# Reading a nanobody interface, one side chain at a time

How do you grip a surface where greasy side chains lie right beside charged ones? Covering hydrocarbon usually pays, but covering a charge strips away its water, and something has to make up the cost. That is the problem posed by our site on the phenylacetic acid degradation protein of Fervidicoccus fontis. Every structure and binding effect I describe is inferred by computation, and none is measured.

Here is the target: MSEAINKSEIREKIIEALKGVYDPEIPVNIYDLGLIYEIQVNDDMSVYIRMGLTTPFCPMVSSIVSVVEEEVEKKLSSLGFKKVYVDIDISKPWSAKMITKEGREQLKSIYGYDIVEEMIKREEEMMSSEKT

And here is our starting nanobody: QVQLVESGGGLVQAGGSLRLSCAASGINIKFYSMAWYRQDPGKQRALVARIYVLGSIVYDDSVKGRFTISRDNAKNTVHLQMNSLKPEDTAVYYCNAYLHPLEESYWGQGTQVTVSS

Computed backbone of the complex, before any changes:
């Protein structure tokens, strides 16, 4: 089998691990929030993850990064991966439009209505009133 | 109508303890990030402690190890246990409820804490 097939399997395991990591303010895992911008599986058996935050100055960022590193390392430990690099990218603001279908359904179940639709409406209203 | 009502403030000697309570009505606090803020005269409110929806907690460095935030979702209340109080802890303390997804924030009227030396 080719190396491309093996990297795809490793990527799926990484995503599974990320679905076990939750945002402290929005009760959905960070993958289904759309916070994972890049997953790179390197030939040197290292992993690079670029991710955002729902708020740019989250005081929990160090804790979240540590949990991501730990969960991904644990998921991949039997496969010889040891180094996981996490980079926080707040260069673009997170938007509720980035929430996956699964995340939206989970939030609807938790709050009892389609709160993501309301989040999107408020984001659009705020953009139109700011004129920047 | 959302209301947050603080209680448990008062005058206490340095080294003493107080337990602040915040009773919420009009919201279910289990969906909210709950926090205590303090305000000194002429200054903006400053975060003292926050308990997030899923149970993570953040404290200001000046109160770590002395203050404990907790929530009782069944009673719809939030508490701040304030131990080893110091004169510099003197301030008005406010309860805050924040719903991050909708950026909805509610505040109580505040309760005075005065720590005498």
């Amino acid at each position: 089998m080719s190396e491309a097939i093996n990297k795809s399997e490793i990527r799926e395991k990484i995503i599974e691990a990320l679905k076990g990591v939750y945002d402290p303010e929005i009760p959905v895992n960070i993958y289904d929030l759309g916070l994972i911008y890049e997953i790179q599986v390197n030939d040197d058996m290292s992993v690079y993850i670029r991710m955002g935050l729902t708020t740019p100055f989250c005081p929990m960022v160090s804790s979240i990064v540590s949990v991501v590193e730990e969960e991904v390392e644990k998921k991949l430990s039997s496969l010889g991966f040891k180094k996981v690099y996490v980079d926080i990218d707040i260069s673009k603001p997170w938007s509720a439009k980035m929430i996956t279908k699964e995340g939206r359904e989970q939030l609807k179940s938790i709050y009892g209505y389609d709160i993501v639709e309301e989040m999107i409406k408020r984001e659009e209203e705020m953009m139109s009133s700011e004129k920047t | 109508q959302v209301q947050l009502v603080e209680s448990g403030g008062g005058l206490v000697q340095a080294g003493g303890s107080l337990r602040l309570s915040c009773a919420a009505s009009g919201i279910n606090i289990k969906f909210y990030s709950m926090a205590w803020y303090r305000q000194d005269p002429g200054k903006q409110r400053a975060l003292v402690a926050r308990i997030y929806v899923l149970g993570s907690i953040v404290y200001d460095d000046s109160v770590k190890g002395r203050f404990t935030i907790s929530r009782d979702n069944a009673k719809n209340t939030v508490h701040l246990q304030m131990n080893s109080l110091k004169p510099e802890d003197t301030a008005v303390y406010y309860c805050n409820a924040y719903l991050h997804p909708l950026e909805e924030s509610y505040w109580g009227q505040g309760t005075q804490v005065t720590v005498s030396s």

Numbering runs sequentially along each chain, without an antibody scheme. The binder's CDR2 loop meets the target around Pro24 and Met60, and CDR1 meets target Ile110 and Tyr111. CDR3 stretches from target Glu25 to the helical face carrying Ile115, Glu118, Met119 and Arg122. Each mutant makes one replacement in the running best.

## CDR3 and the helical face

We begin in CDR3, where L102H is predicted to be detrimental to binding. The binder's leucine lies against target Ile115, Glu118, Met119 and Arg122, with a backbone hydrogen bond to that arginine. The histidine mutant cannot be placed reliably, so I can only suggest that a polar ring suits this surface less well. Leucine stays.

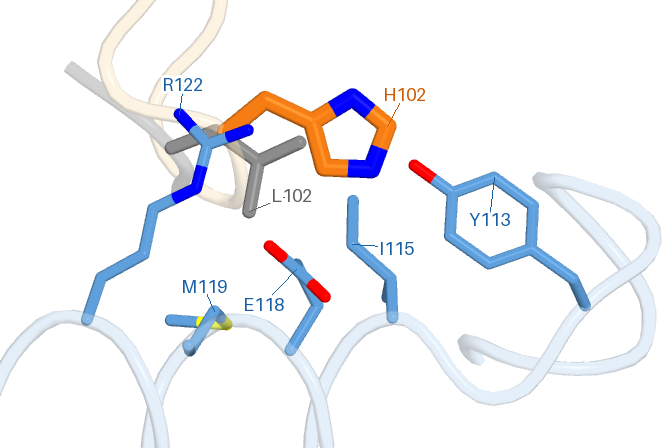
L102H, laid onto the earlier pose, with the old side chain gray, the new one orange, and target residues including Ile115, Met119 and Arg122 blue. In every panel, a dashed line is a polar contact in that particular model; the text counts only contacts that most of the models share.

The L102N mutant is predicted to lose affinity. Asparagine is close to leucine in size, but ends in an amide that likes water. No dependable pose emerges, though the result hints that size alone does not satisfy target Ile115 and Met119.

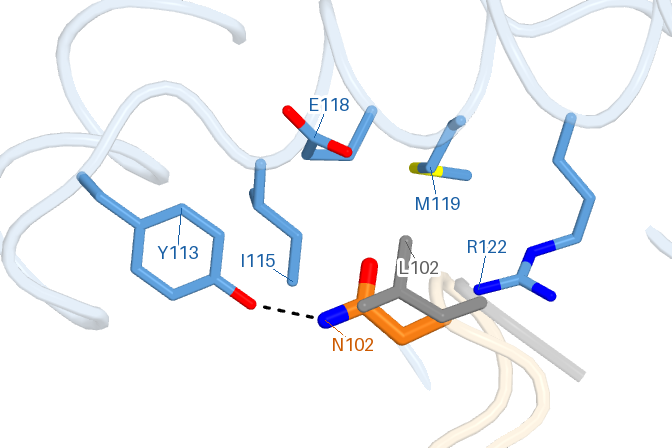
L102N beside target Tyr113, Ile115, Glu118, Met119 and Arg122.

Relative to the running best, L102W weakens the modelled association. Tryptophan offers plenty of nonpolar surface, but it is broad and rigid, and again the placement is uncertain. Together, these mutants suggest that the helical face prefers a moderately sized aliphatic group. We keep the starting design.

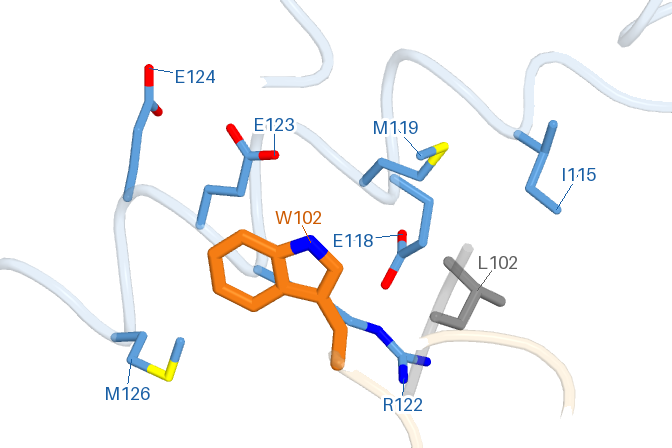
L102W, laid onto the earlier pose, near target Ile115, Glu118, Met119, Arg122 and Met126.

## The CDR2 edge and the flanks of CDR3

Should we make L54D in CDR2, recognition of the target is expected to improve. Leucine rests on target Tyr22 and Pro27, whereas aspartate sits against target Pro24 and joins it through a hydrogen bond between the backbones. Elsewhere, binder Val53 meets target Glu25, and binder His100 switches its hydrogen bond from target Glu25 to Thr54.

Notice that the new charge forms no salt bridge. The benefit may come instead from how the loop settles. We carry Asp54 forward.

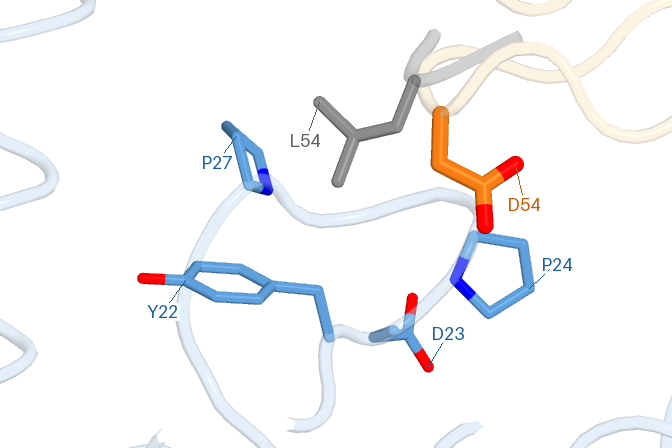
L54D with target Tyr22, Asp23, Pro24 and Pro27.

With E104S in CDR3, computed binding comes out far weaker than for the running best. The binder's glutamate forms a salt bridge with target Arg122, which a short, neutral serine cannot reproduce. Losing that pairing is the likely cause, although we have no trustworthy structure of the mutant. Glutamate stays.

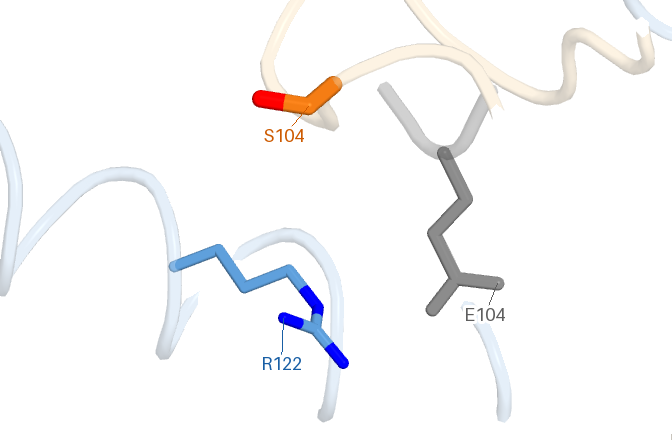
E104S and target Arg122.

For binding to the target, L99F in CDR3 is predicted to be beneficial. In the running best, leucine only grazes target Tyr111, while phenylalanine lies against both Tyr111 and Ile115. The larger ring plausibly fills space that leucine leaves open. Phe99 joins Asp54 in the running best.

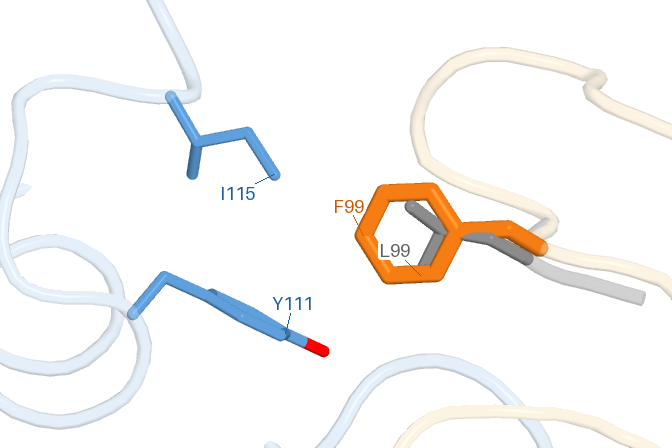
L99F with target Tyr111 and Ile115.

Further along CDR3, the E103V mutant loses a great deal of predicted affinity. Glutamate merely brushes target Met126, and valine makes fuller contact with target Ile115 and Glu118. But the whole binder shifts. Its Phe31 gains a backbone hydrogen bond to target Tyr111, its Tyr32 meets that same tyrosine, and its Phe99 reaches target Ile26. Meanwhile, binder His100 loses contact with target Glu25 and Ile26, along with its hydrogen bond to Thr54. Those losses seem to outweigh the gains, and we keep Glu103.

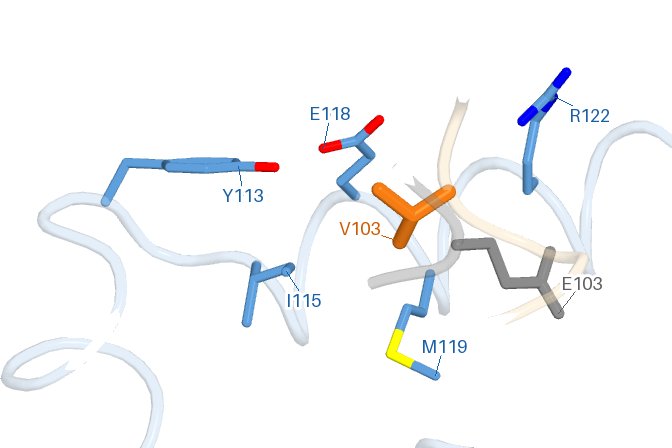
E103V, with the old binder laid onto the new pose, near target Ile115, Glu118, Met119 and Arg122.

Compared with the running best, the CDR2 reversal D54L weakens the computed association. Leucine returns to target Tyr22 and Pro27, giving up the contact and backbone hydrogen bond with Pro24. So the preference for aspartate holds with binder Phe99 present.

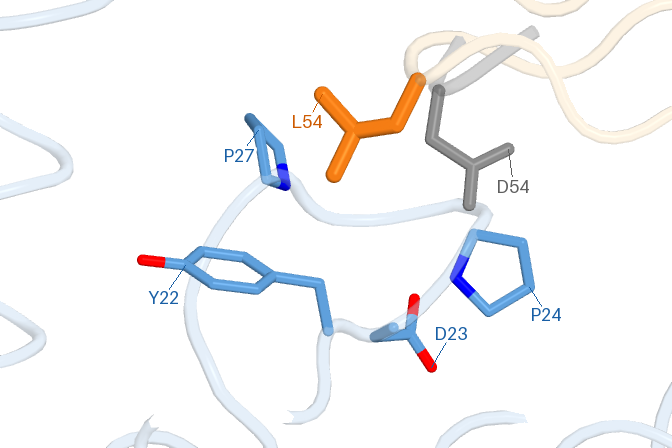
D54L with target Tyr22, Asp23, Pro24 and Pro27.

If we make F99W in CDR3, recognition is expected to deteriorate sharply. Phenylalanine fits against target Tyr111 and Ile115, but the tryptophan mutant finds no convincing placement. My reading is that the space is limited: leucine underfills it and tryptophan overfills it. Phenylalanine stays.

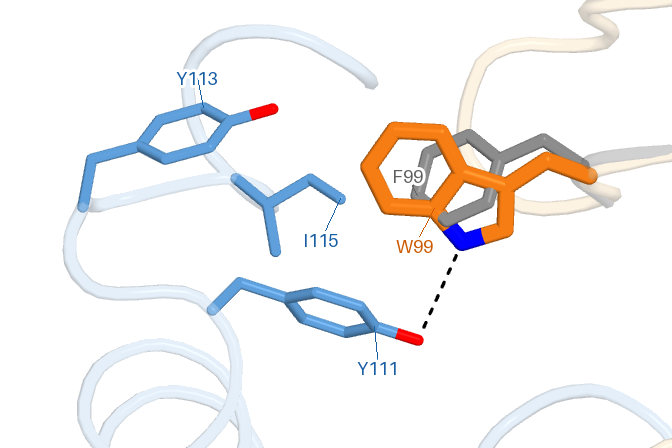
F99W beside target Tyr111, Tyr113 and Ile115.

## Around the target's Pro24, Glu25 and Ile26

With P101V in CDR3, predicted binding comes out about equal to the running best. Proline nestles among target Ile26, Ile115 and Met119. Valine keeps those neighbors and adds target Tyr111, to no clear advantage. Another compact hydrocarbon can apparently do this job, but proline remains in place.

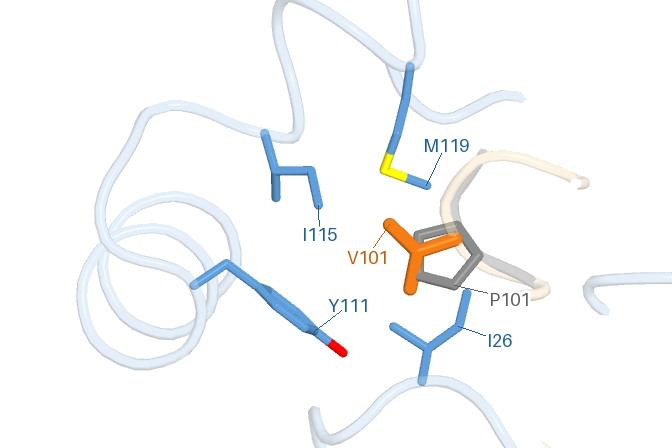
P101V among target Ile26, Tyr111, Ile115 and Met119.

In CDR1, S33F is predicted to be severely detrimental to binding. The binder's serine only skims target Glu25. A bulky ring might crowd that carboxylate or the binder's own loops, but without a reliable pose, the contacts cannot tell us. We keep serine.

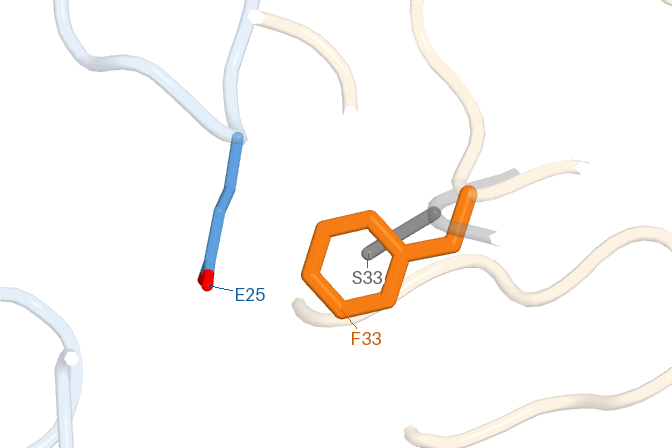
S33F and target Glu25.

The S56E mutant, in CDR2, loses affinity in the calculation. Serine lightly touches target Pro24 and Met60. Glutamate leans more fully on Met60, while binder Leu102 loses contact with target Ile115. That distant loss may matter, as may bringing a charge against methionine. Serine stays here too.

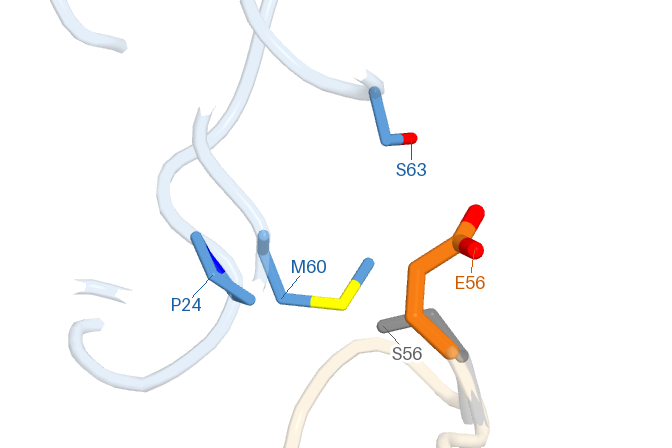
S56E near target Pro24, Met60 and Ser63.

Relative to the running best, H100K in CDR3 greatly strengthens the predicted association. Histidine lies against target Glu25, Ile26 and Thr54, and hydrogen bonds to Thr54. Lysine keeps those neighbors, but bonds to the backbone of target Thr54 and also to Thr55.

Why might that help? Lysine's flexible hydrocarbon stem can follow a surface while its ammonium tip reaches oxygen acceptors. Positive charge near target Glu25 could contribute too, although no salt bridge is modelled. We carry Lys100 forward with Asp54 and Phe99.

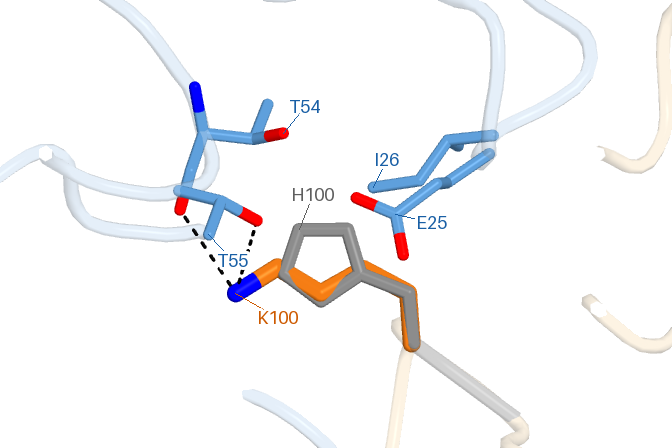
H100K with target Glu25, Ile26, Thr54 and Thr55.

Should we make P101D next door, predicted recognition deteriorates badly. Proline's partners, target Ile26, Ile115 and Met119, are all nonpolar and offer a carboxylate nothing in exchange for its water. That is a plausible explanation, though the mutant's pose is unresolved. Proline stays.

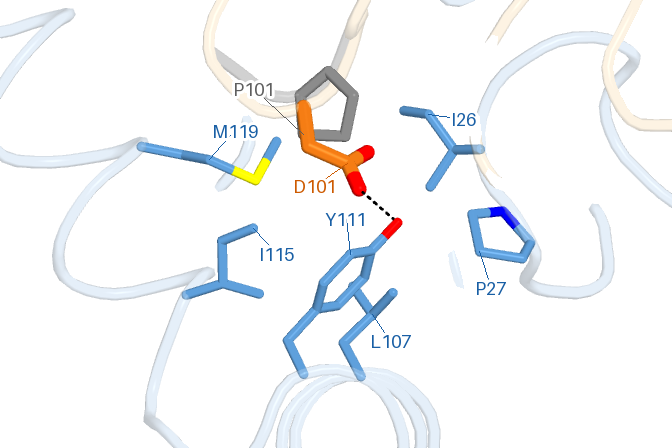
P101D amid target residues including Ile26, Tyr111, Ile115 and Met119.

With P101G, modelled binding comes out much weaker than for the running best. Of proline's contacts, glycine retains just a faint touch on target Met119. Binder Glu103 gains contact with target Met126, but binder Lys100 loses its hydrogen bond to target Thr55. Since valine is tolerated here, missing nonpolar bulk seems a better explanation than the missing ring, perhaps compounded by a looser loop. We keep proline.

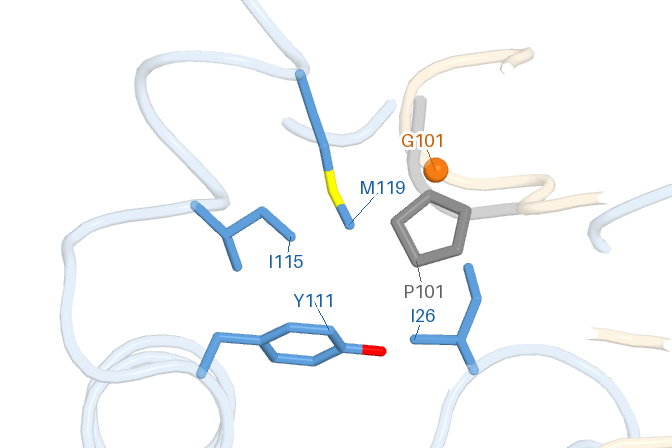
P101G among target Ile26, Tyr111, Ile115 and Met119.

For binding to the target, Y52S in CDR2 is computed to be detrimental. Tyrosine spreads across target Pro24, Glu25 and Met60, whereas serine reaches only Pro24. Both carry a hydroxyl, so the ring's breadth and reach are probably what count. Tyrosine stays.

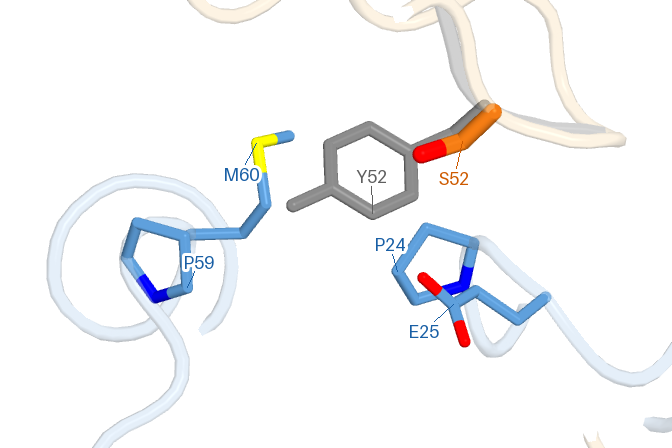
Y52S with target Pro24, Glu25, Pro59 and Met60.

## The interface as a whole

The best design overall carries L54D, L99F and H100K. Its interface is modelled with confidence, and it is predicted to bind far better than the starting nanobody.

Here is its sequence: QVQLVESGGGLVQAGGSLRLSCAASGINIKFYSMAWYRQDPGKQRALVARIYVDGSIVYDDSVKGRFTISRDNAKNTVHLQMNSLKPEDTAVYYCNAYFKPLEESYWGQGTQVTVSS

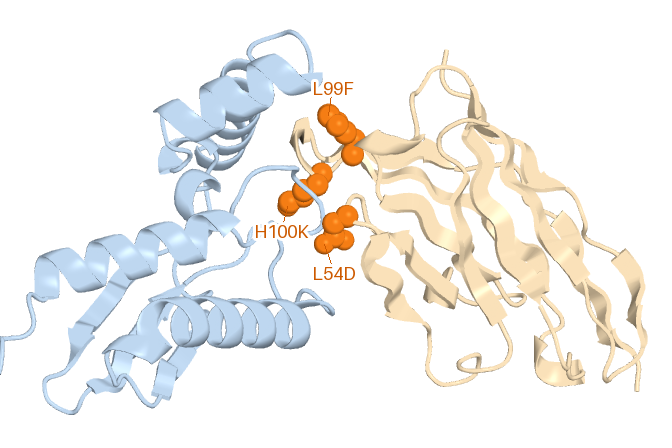
The whole final complex, with the target pale blue, the binder pale orange, and the side chains changed by L54D, L99F and H100K as orange spheres.

So what does this target want? The predictions favor a CDR3 with carefully sized nonpolar groups: phenylalanine at 99 against target Tyr111 and Ile115, proline or valine at 101 among target Ile26, Ile115 and Met119, and leucine at 102 on the helical face. They also favor polar anchors, with binder Lys100 reaching target Thr54 and Thr55, and binder Glu104 pairing with target Arg122. In CDR2, they prefer a broad tyrosine at 52 and aspartate over leucine at 54, where the backbone meets target Pro24.

On the binder, the same predictions advise against tryptophan at 99 or 102, polar replacements at 102, aspartate or glycine at 101, a bulky ring at 33, and glutamate at 56. They also disfavor valine at 103, where new local contacts come with a shifted binder and a lost polar anchor.